Mutating an antibody Fv against an actinomycete oxidoreductase protein

The target is a pyridine nucleotide-disulphide oxidoreductase dimerisation domain-containing protein from Actinomycetes.

Target sequence: MFTTPELGRVGLSETEALHAGYGIRIATMPVSAIPRARTVGQLDGAWKAVVERGTDRILGAALHGRGSSEVIAVIHMAMLGDVPYQQLRDAVITHPTMAEGLQLLFSDAFLAP

Starting Fv: VH: QVQLVQSGAEVKKPGSSVKVSCKASGGTFSTSTFSWVRQAPGQGLEWMGWILVSTGTTNYAQKFQGRVIITADESSNTAYMELNSLKSEDTAVYYCAKLEFVDKKITPDNSIAAMNIWGQGTMVTVSS VL: DIVLTQTPLSLPVSLGDQASISCRSSQSLLLDNGINYLHWYLQKPGQSPKLLIYKASNRLSGVPDRFSGSGSGTDFTLKISRVEAEDLGVYFCSQNAPSGRYTFGAGTKLELK

The two are predicted to dock like this:
């Protein structure tokens, strides 16, 4: 079995955001929580995002797993537009897709208080 | 023992630019955030912006957006602040400051990095 | 940007007096993690600023216990229980919430009568 897990990364890591003086919340979700990942049986990986307290802007994300290099572009565009995380949580994203997982990532289930 | 040593005083003409250096010794430069703060004679402190060295990410105060450029050079452990299109009101002491975690226990939900280490300041005088 | 209004701008004291300095913020500095992102600095004549109090009420290591910070949301106070000569200088409040962008109050000069 030879696979290199896809990695999509943008913005600041948790440590980087803390070093820059931000107050932050962390979202962490296993890829196995995503319906499309379960349907295709590709469950390896995890998604992590860093949210700024007070503004609810996304400061960064690291996505490991199937389709991550494509899904990261959605987060990147949200960051360029200063879109708060709730708009991704509440968006109606096409089902089933890997990008649909962004709704779950930013839900209360995976975004720590 | 982190120390920040800044470049010397400068006298500049209106319309020119100045680039102030801030050399760090001690600590880890590559994971550091450096902030620049200025103080006009007899006035308060004014934050200009910061740079996170590891990513090159900057954050500038709105007042200085478009005129300030903050950079870092890992090979020399030096942060820089460049201010363009100088005016007489830019006459000030310019400080660099390094952000450090001030909490004993670092946790993602409540830790803070603050401007705890300051350089000695660099006087920049803008006059005709 | 968040405006910090300090009062008074000048505070004449005798050594041994109690001193009280106010900082009022144009927006709440209390974020959803229960933390106030307000800090206090002292700048002695001819010196760089020094951090005294972080997160409204926490003394930095080495700061004497005669310094205390209090307040929450938009109203904050720094108190010095018994002023000593080494306490003279200009006190600044500062904030870095929510955007990681700092602002400072105009300063309060603590000086001898």

All structures and effects on binding here are computed predictions, with nothing measured. Numbering runs sequentially along each chain.

The heavy chain covers a short target helix and its flanks. Its Thr31 and Thr33 hydrogen-bond with target His19, Trp50 lies against Ala20 and Tyr22, Leu52 and Thr55 meet Glu16, and Phe101 rests on Leu18 and His19. The light chain surrounds target Arg53 with Leu31, Asp32 and Asn33, while its Asn96 and Ser99 hydrogen-bond to target Gly21 and Glu52, respectively. This design is the first lead.

What happens with heavy-chain T33P and P108V?

Result: The modelled interface deteriorates sharply, leaving no reliable placement. In CDR-H1, Thr33 hydrogen-bonds to the backbone of target His19, which proline cannot do. In CDR-H3, Pro108 touches target Glu14 and may stiffen its loop. Either loss could matter.

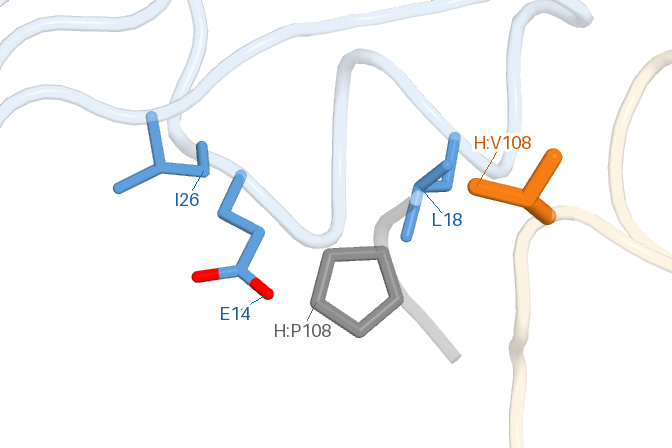
Heavy-chain P108V laid onto the earlier pose near target Glu14, Leu18 and Ile26, with the old side chain gray, the new one orange and target residues blue. Here and below, any dashes link polar atoms that lie close in one sampled model; the description keeps to bonds found in a majority of the models.

How do heavy-chain L99E, P108M and S111N fare?

Result: They are strongly disfavored by the calculation, and the pose becomes uncertain. Within CDR-H3, Leu99 grazes target His19 through Gly21, and Ser111 has no steady partner. A sheltered charge at 99 could be costly, though Pro108 is also replaced.

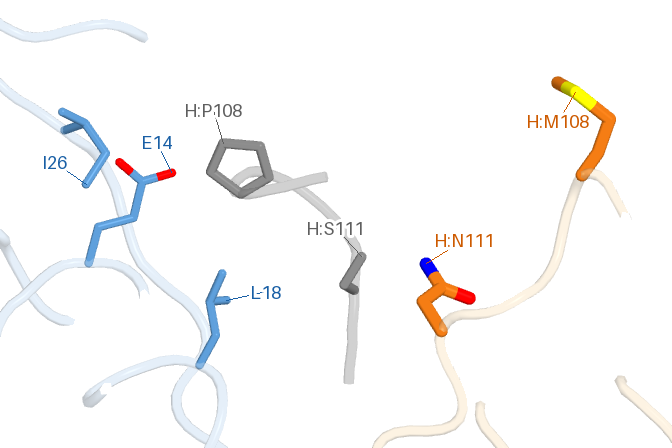
Heavy-chain P108M and S111N laid onto the earlier pose near target Glu14, Leu18 and Ile26.

What does light-chain S99G do?

Result: Predicted affinity increases, and this variant becomes the current lead. The CDR-L3 residue keeps its backbone hydrogen bond to target Glu52. The contacts do not explain the gain, though glycine may let the loop settle more easily.

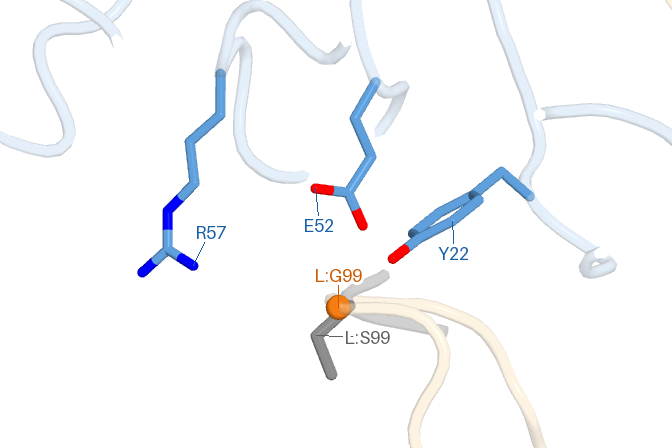
Light-chain S99G with target Tyr22, Glu52 and Arg57.

And light-chain N33V?

Result: It is predicted to weaken binding. Both side chains lie against target Arg53 from CDR-L1, so no contact disappears. Asparagine's polar amide may suit this charged neighbor better than branched, nonpolar valine.

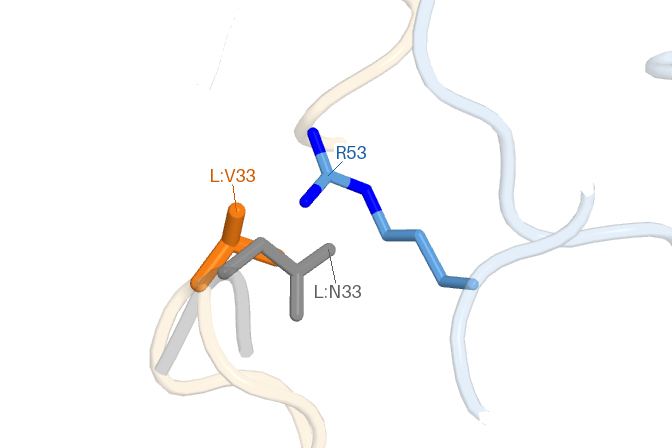
Light-chain N33V beside target Arg53.

What comes of heavy-chain T33K with light-chain G100M?

Result: Predicted affinity decreases steeply, and no dependable pose emerges. Lysine replaces the compact threonine against target His19 and Ala20. Methionine adds bulk in CDR-L3, where glycine only brushes target Tyr22 and Glu52. Crowding at either site is plausible.

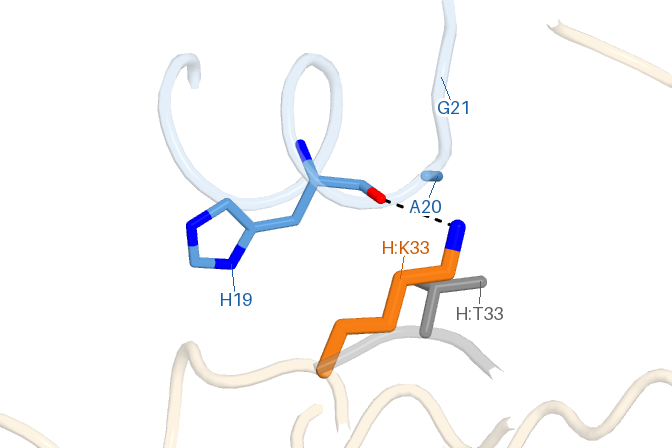
Heavy-chain T33K with target His19, Ala20 and Gly21.

What about heavy-chain T55L and P108L?

Result: The pair is expected to hurt badly, with the Fv no longer placed reliably. Leucine removes a CDR-H2 hydroxyl beside acidic target Glu16. It also displaces Pro108, which in the current lead contacts target Glu14 and Ile24. The two effects cannot be separated.

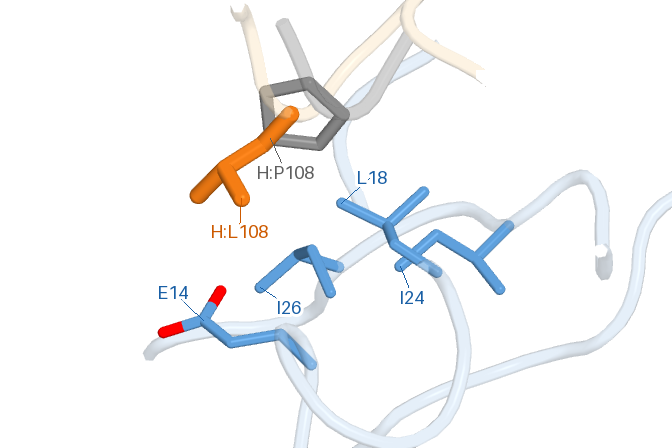
Heavy-chain P108L among target Glu14, Leu18, Ile24 and Ile26.

How does the Fv respond to light-chain L31S and N33D?

Result: The modelled interface deteriorates severely and has no settled arrangement. Both original residues flank target Arg53. Aspartate might seem a natural partner for arginine, but the adjacent light-chain Asp32 already fills that role, and target Asp56 nearby may repel another acid.

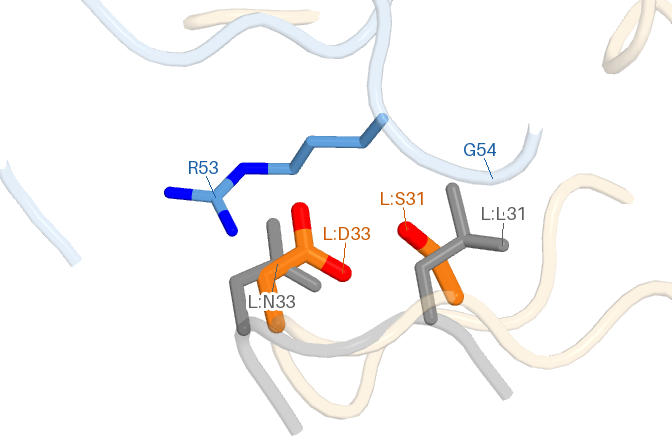
Light-chain L31S and N33D with target Arg53 and Gly54.

What follows from heavy-chain T57F and P108F plus light-chain L31Y?

Result: The calculation heavily disfavors them and finds no convincing pose. Aromatic rings replace smaller residues near target Leu12, Glu14 and Arg53, respectively. They may be too bulky, and the proline's constraint on CDR-H3 is lost again.

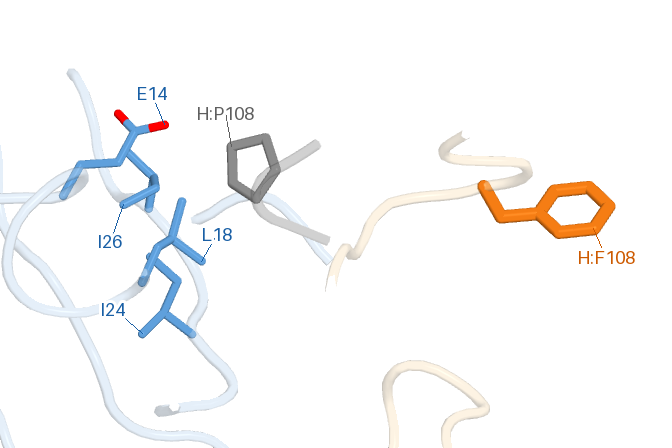
Heavy-chain P108F laid onto the earlier pose near target Glu14, Leu18, Ile24 and Ile26.

What is the effect of heavy-chain L52M?

Result: Predicted affinity decreases. In CDR-H2, methionine keeps target Glu16 and reaches Leu12, while heavy-chain Ser54 gains a hydrogen bond to Glu16 and Ala113 meets His19. However, heavy-chain Thr33 loses its hold on target His19 and Ala20, which apparently outweighs the additions.

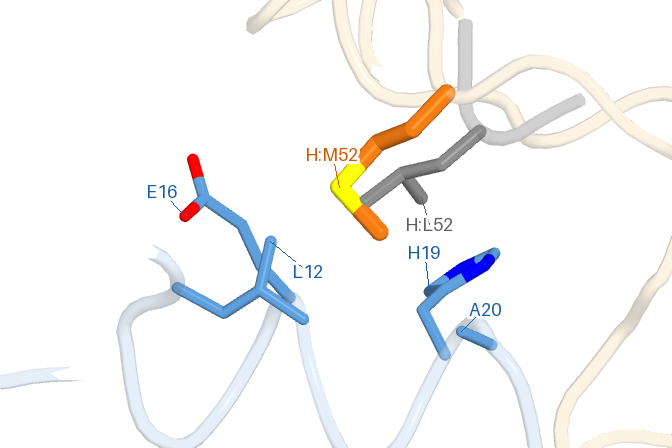
Heavy-chain L52M with target Leu12, Glu16, His19 and Ala20.

Where do light-chain N33L and G99N lead?

Result: They are predicted to weaken binding greatly, and the pose is unresolved. Leucine, like valine before it, removes the amide beside target Arg53. Asparagine could in principle keep the backbone bond to target Glu52, so its share of the loss is unclear.

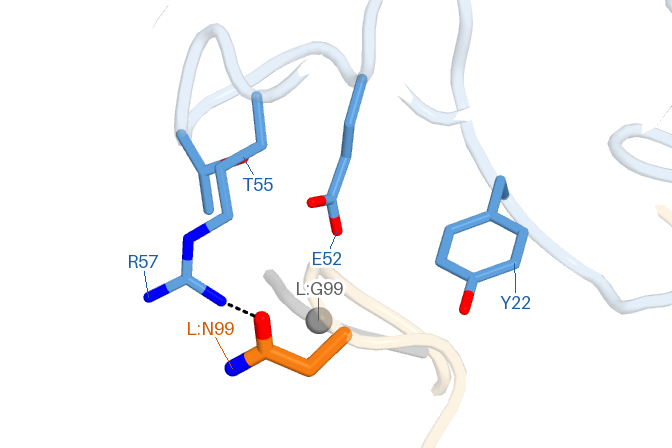
Light-chain G99N with target Tyr22, Glu52, Thr55 and Arg57.

How do heavy-chain I112T and A114I perform?

Result: The modelled interface improves, and both join the current lead. Neither original CDR-H3 residue has a steady target contact. Thr112 now hydrogen-bonds to the backbone of target Gly21 and Tyr22, and neighboring Ala113 forms a main-chain bond with target Leu18 and rests against His19. Ile114 stays off the target but may help shape the loop.

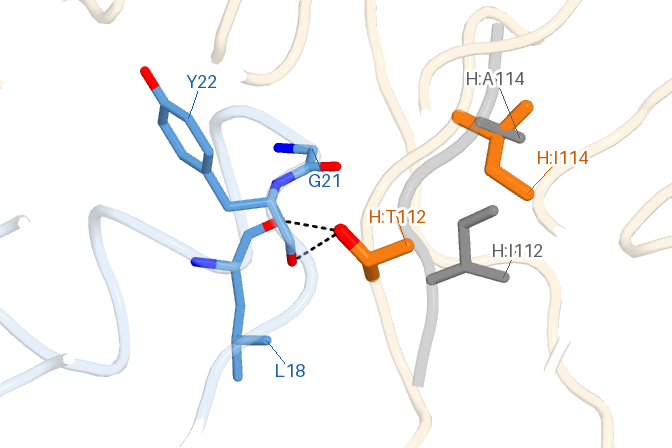
Heavy-chain I112T and A114I with target Leu18, Gly21 and Tyr22.

What happens with heavy-chain T112N and light-chain L31K and Y37F?

Result: Predicted affinity decreases drastically, with no trustworthy pose. Asparagine may not reproduce threonine's fit against target Gly21 and Tyr22. Lysine brings a like charge toward target Arg53, and phenylalanine drops a CDR-L1 hydroxyl from a residue skimming target Gly23. Any could contribute.

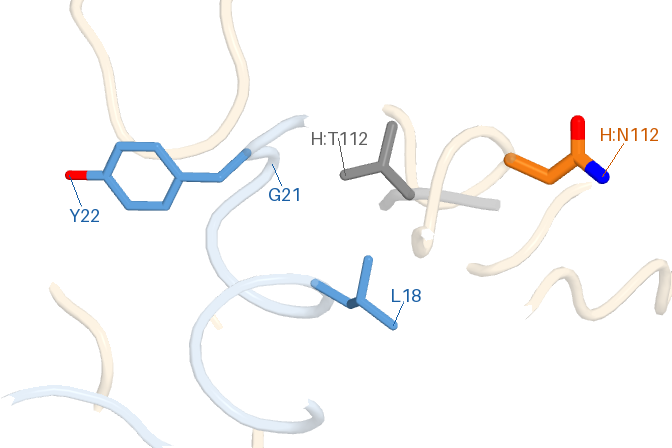
Heavy-chain T112N laid onto the earlier pose near target Leu18, Gly21 and Tyr22.

What about heavy-chain F101Y with light-chain L31V and G100Q?

Result: This variant is strongly disfavored by the calculation, and its placement is doubtful. Tyrosine adds a hydroxyl to the CDR-H3 ring against target Leu18 and His19, and valine shortens the side chain beside Arg53. Glutamine may strain or crowd the glycine position near target Tyr22.

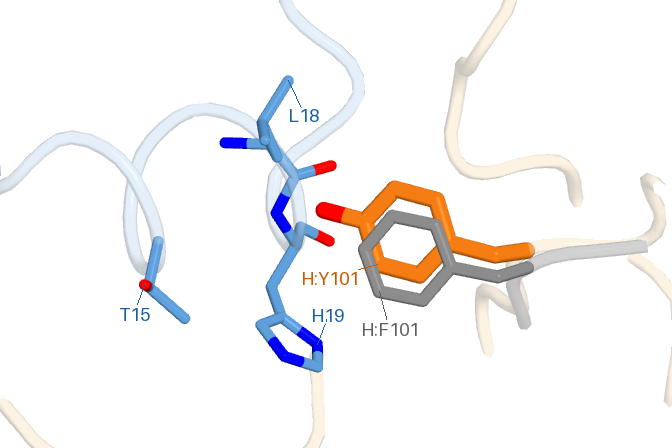
Heavy-chain F101Y laid onto the earlier pose near target Thr15, Leu18 and His19.

What do heavy-chain T33A and light-chain G100L do?

Result: They are expected to hurt greatly, and no stable pose is predicted. Alanine cannot make threonine's side-chain hydrogen bond to target His19, and leucine fills the glycine site near Tyr22. Both positions look sensitive, although neither is mutated alone.

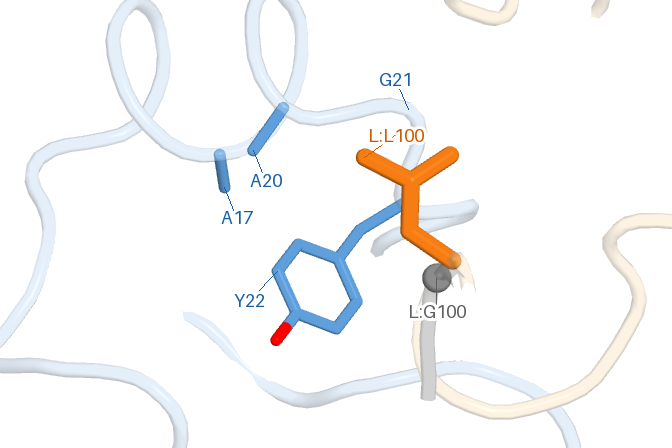
Light-chain G100L with target Ala17, Ala20, Gly21 and Tyr22.

How do heavy-chain T55K and light-chain P98Q and G99R fare?

Result: Together they are predicted to strengthen binding, and all enter the current lead. Lys55 turns simple contact with target Glu16 into a salt bridge and hydrogen-bonds to the Gly11 backbone. Arg99 keeps the backbone bond to target Glu52 and pairs with Asp82, despite approaching positive Arg57. Gln98, like the proline, makes only glancing contact. The new charge pairs plausibly outweigh heavy-chain Thr112 losing its bond to target Tyr22.

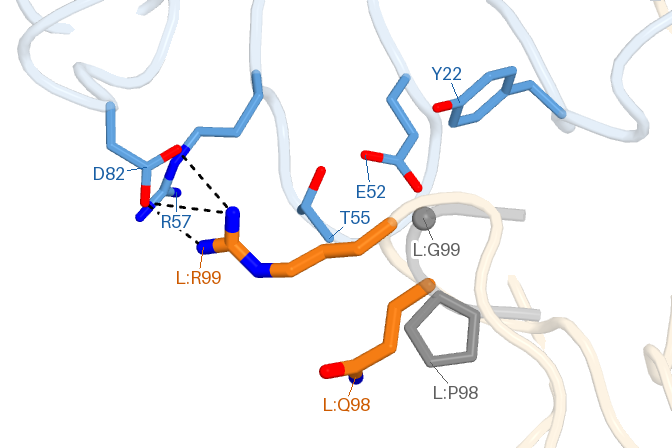
Light-chain G99R and P98Q with target Tyr22, Glu52, Thr55, Arg57 and Asp82.

What comes of heavy-chain F101M with light-chain D32E and R99K?

Result: The modelled interface deteriorates. Met101 still covers target Leu18 and His19, Glu32 still pairs with Arg53, and heavy-chain Pro108 regains contact with Glu14. Lys99 keeps its backbone bond but misses target Asp82. That lost salt bridge is a likely cause, though losing the aromatic ring could also matter.

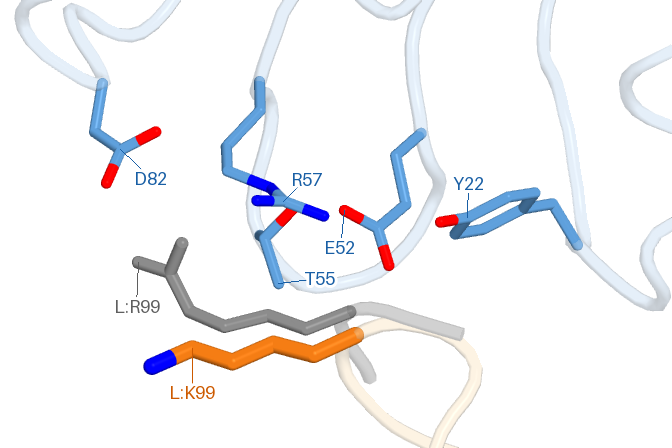
Light-chain R99K with target Tyr22, Glu52, Thr55, Arg57 and Asp82.

And heavy-chain K55N with light-chain L31S?

Result: Predicted affinity is essentially unchanged, so the current lead stays. Asn55 keeps the bond to target Gly11 and trades the Glu16 salt bridge for a hydrogen bond. Ser31 makes less contact with target Arg53, while light-chain Gln98 settles against target Thr55. This suggests that position 55 needs no charge, and that N33D was the greater liability in the earlier L31S variant.

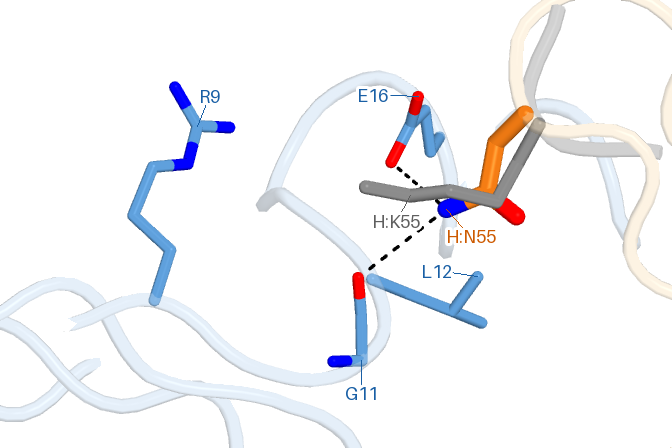
Heavy-chain K55N with target Arg9, Gly11, Leu12 and Glu16.

The best design overall carries heavy-chain T55K, I112T and A114I with light-chain P98Q and S99R. Its predicted binding is far stronger than the start's, and its pose is modelled with confidence.

Final Fv: VH: QVQLVQSGAEVKKPGSSVKVSCKASGGTFSTSTFSWVRQAPGQGLEWMGWILVSKGTTNYAQKFQGRVIITADESSNTAYMELNSLKSEDTAVYYCAKLEFVDKKITPDNSTAIMNIWGQGTMVTVSS VL: DIVLTQTPLSLPVSLGDQASISCRSSQSLLLDNGINYLHWYLQKPGQSPKLLIYKASNRLSGVPDRFSGSGSGTDFTLKISRVEAEDLGVYFCSQNAQRGRYTFGAGTKLELK

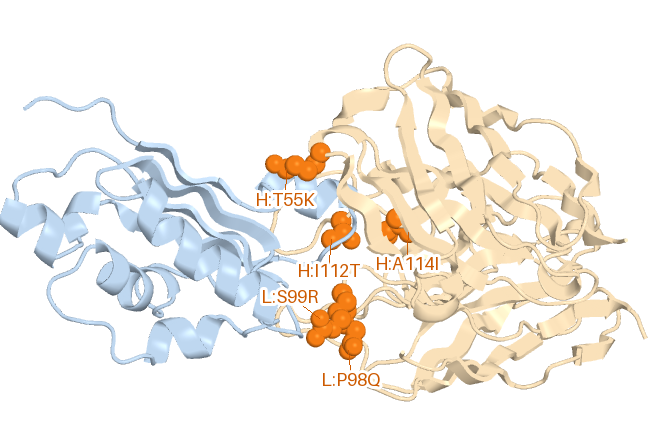
The whole final complex, with the target pale blue, the binder pale orange and side chains that differ from the start as orange spheres.

What does this target want from a binder?

The predictions favor a close fit along target Leu18 through Tyr22, combining backbone hydrogen bonds with nonpolar contact. On the heavy chain, that means small, polar threonines at 33 and 112, aromatic Trp50 and Phe101, and the backbone of Ala113. Beside target Glu16, they favor leucine at 52 and a hydrogen-bond donor, lysine or asparagine, at 55.

On the light chain, they favor an acid at 32 for target Arg53, a neutral amide at 33, and arginine at 99 to reach target Asp82 while its backbone holds Glu52.

The calculation disfavors methionine at heavy-chain 52 and valine at light-chain 33. Replacing heavy-chain Thr33, heavy-chain Pro108 or light-chain Gly100 also looks risky, though that evidence comes only from combined mutations.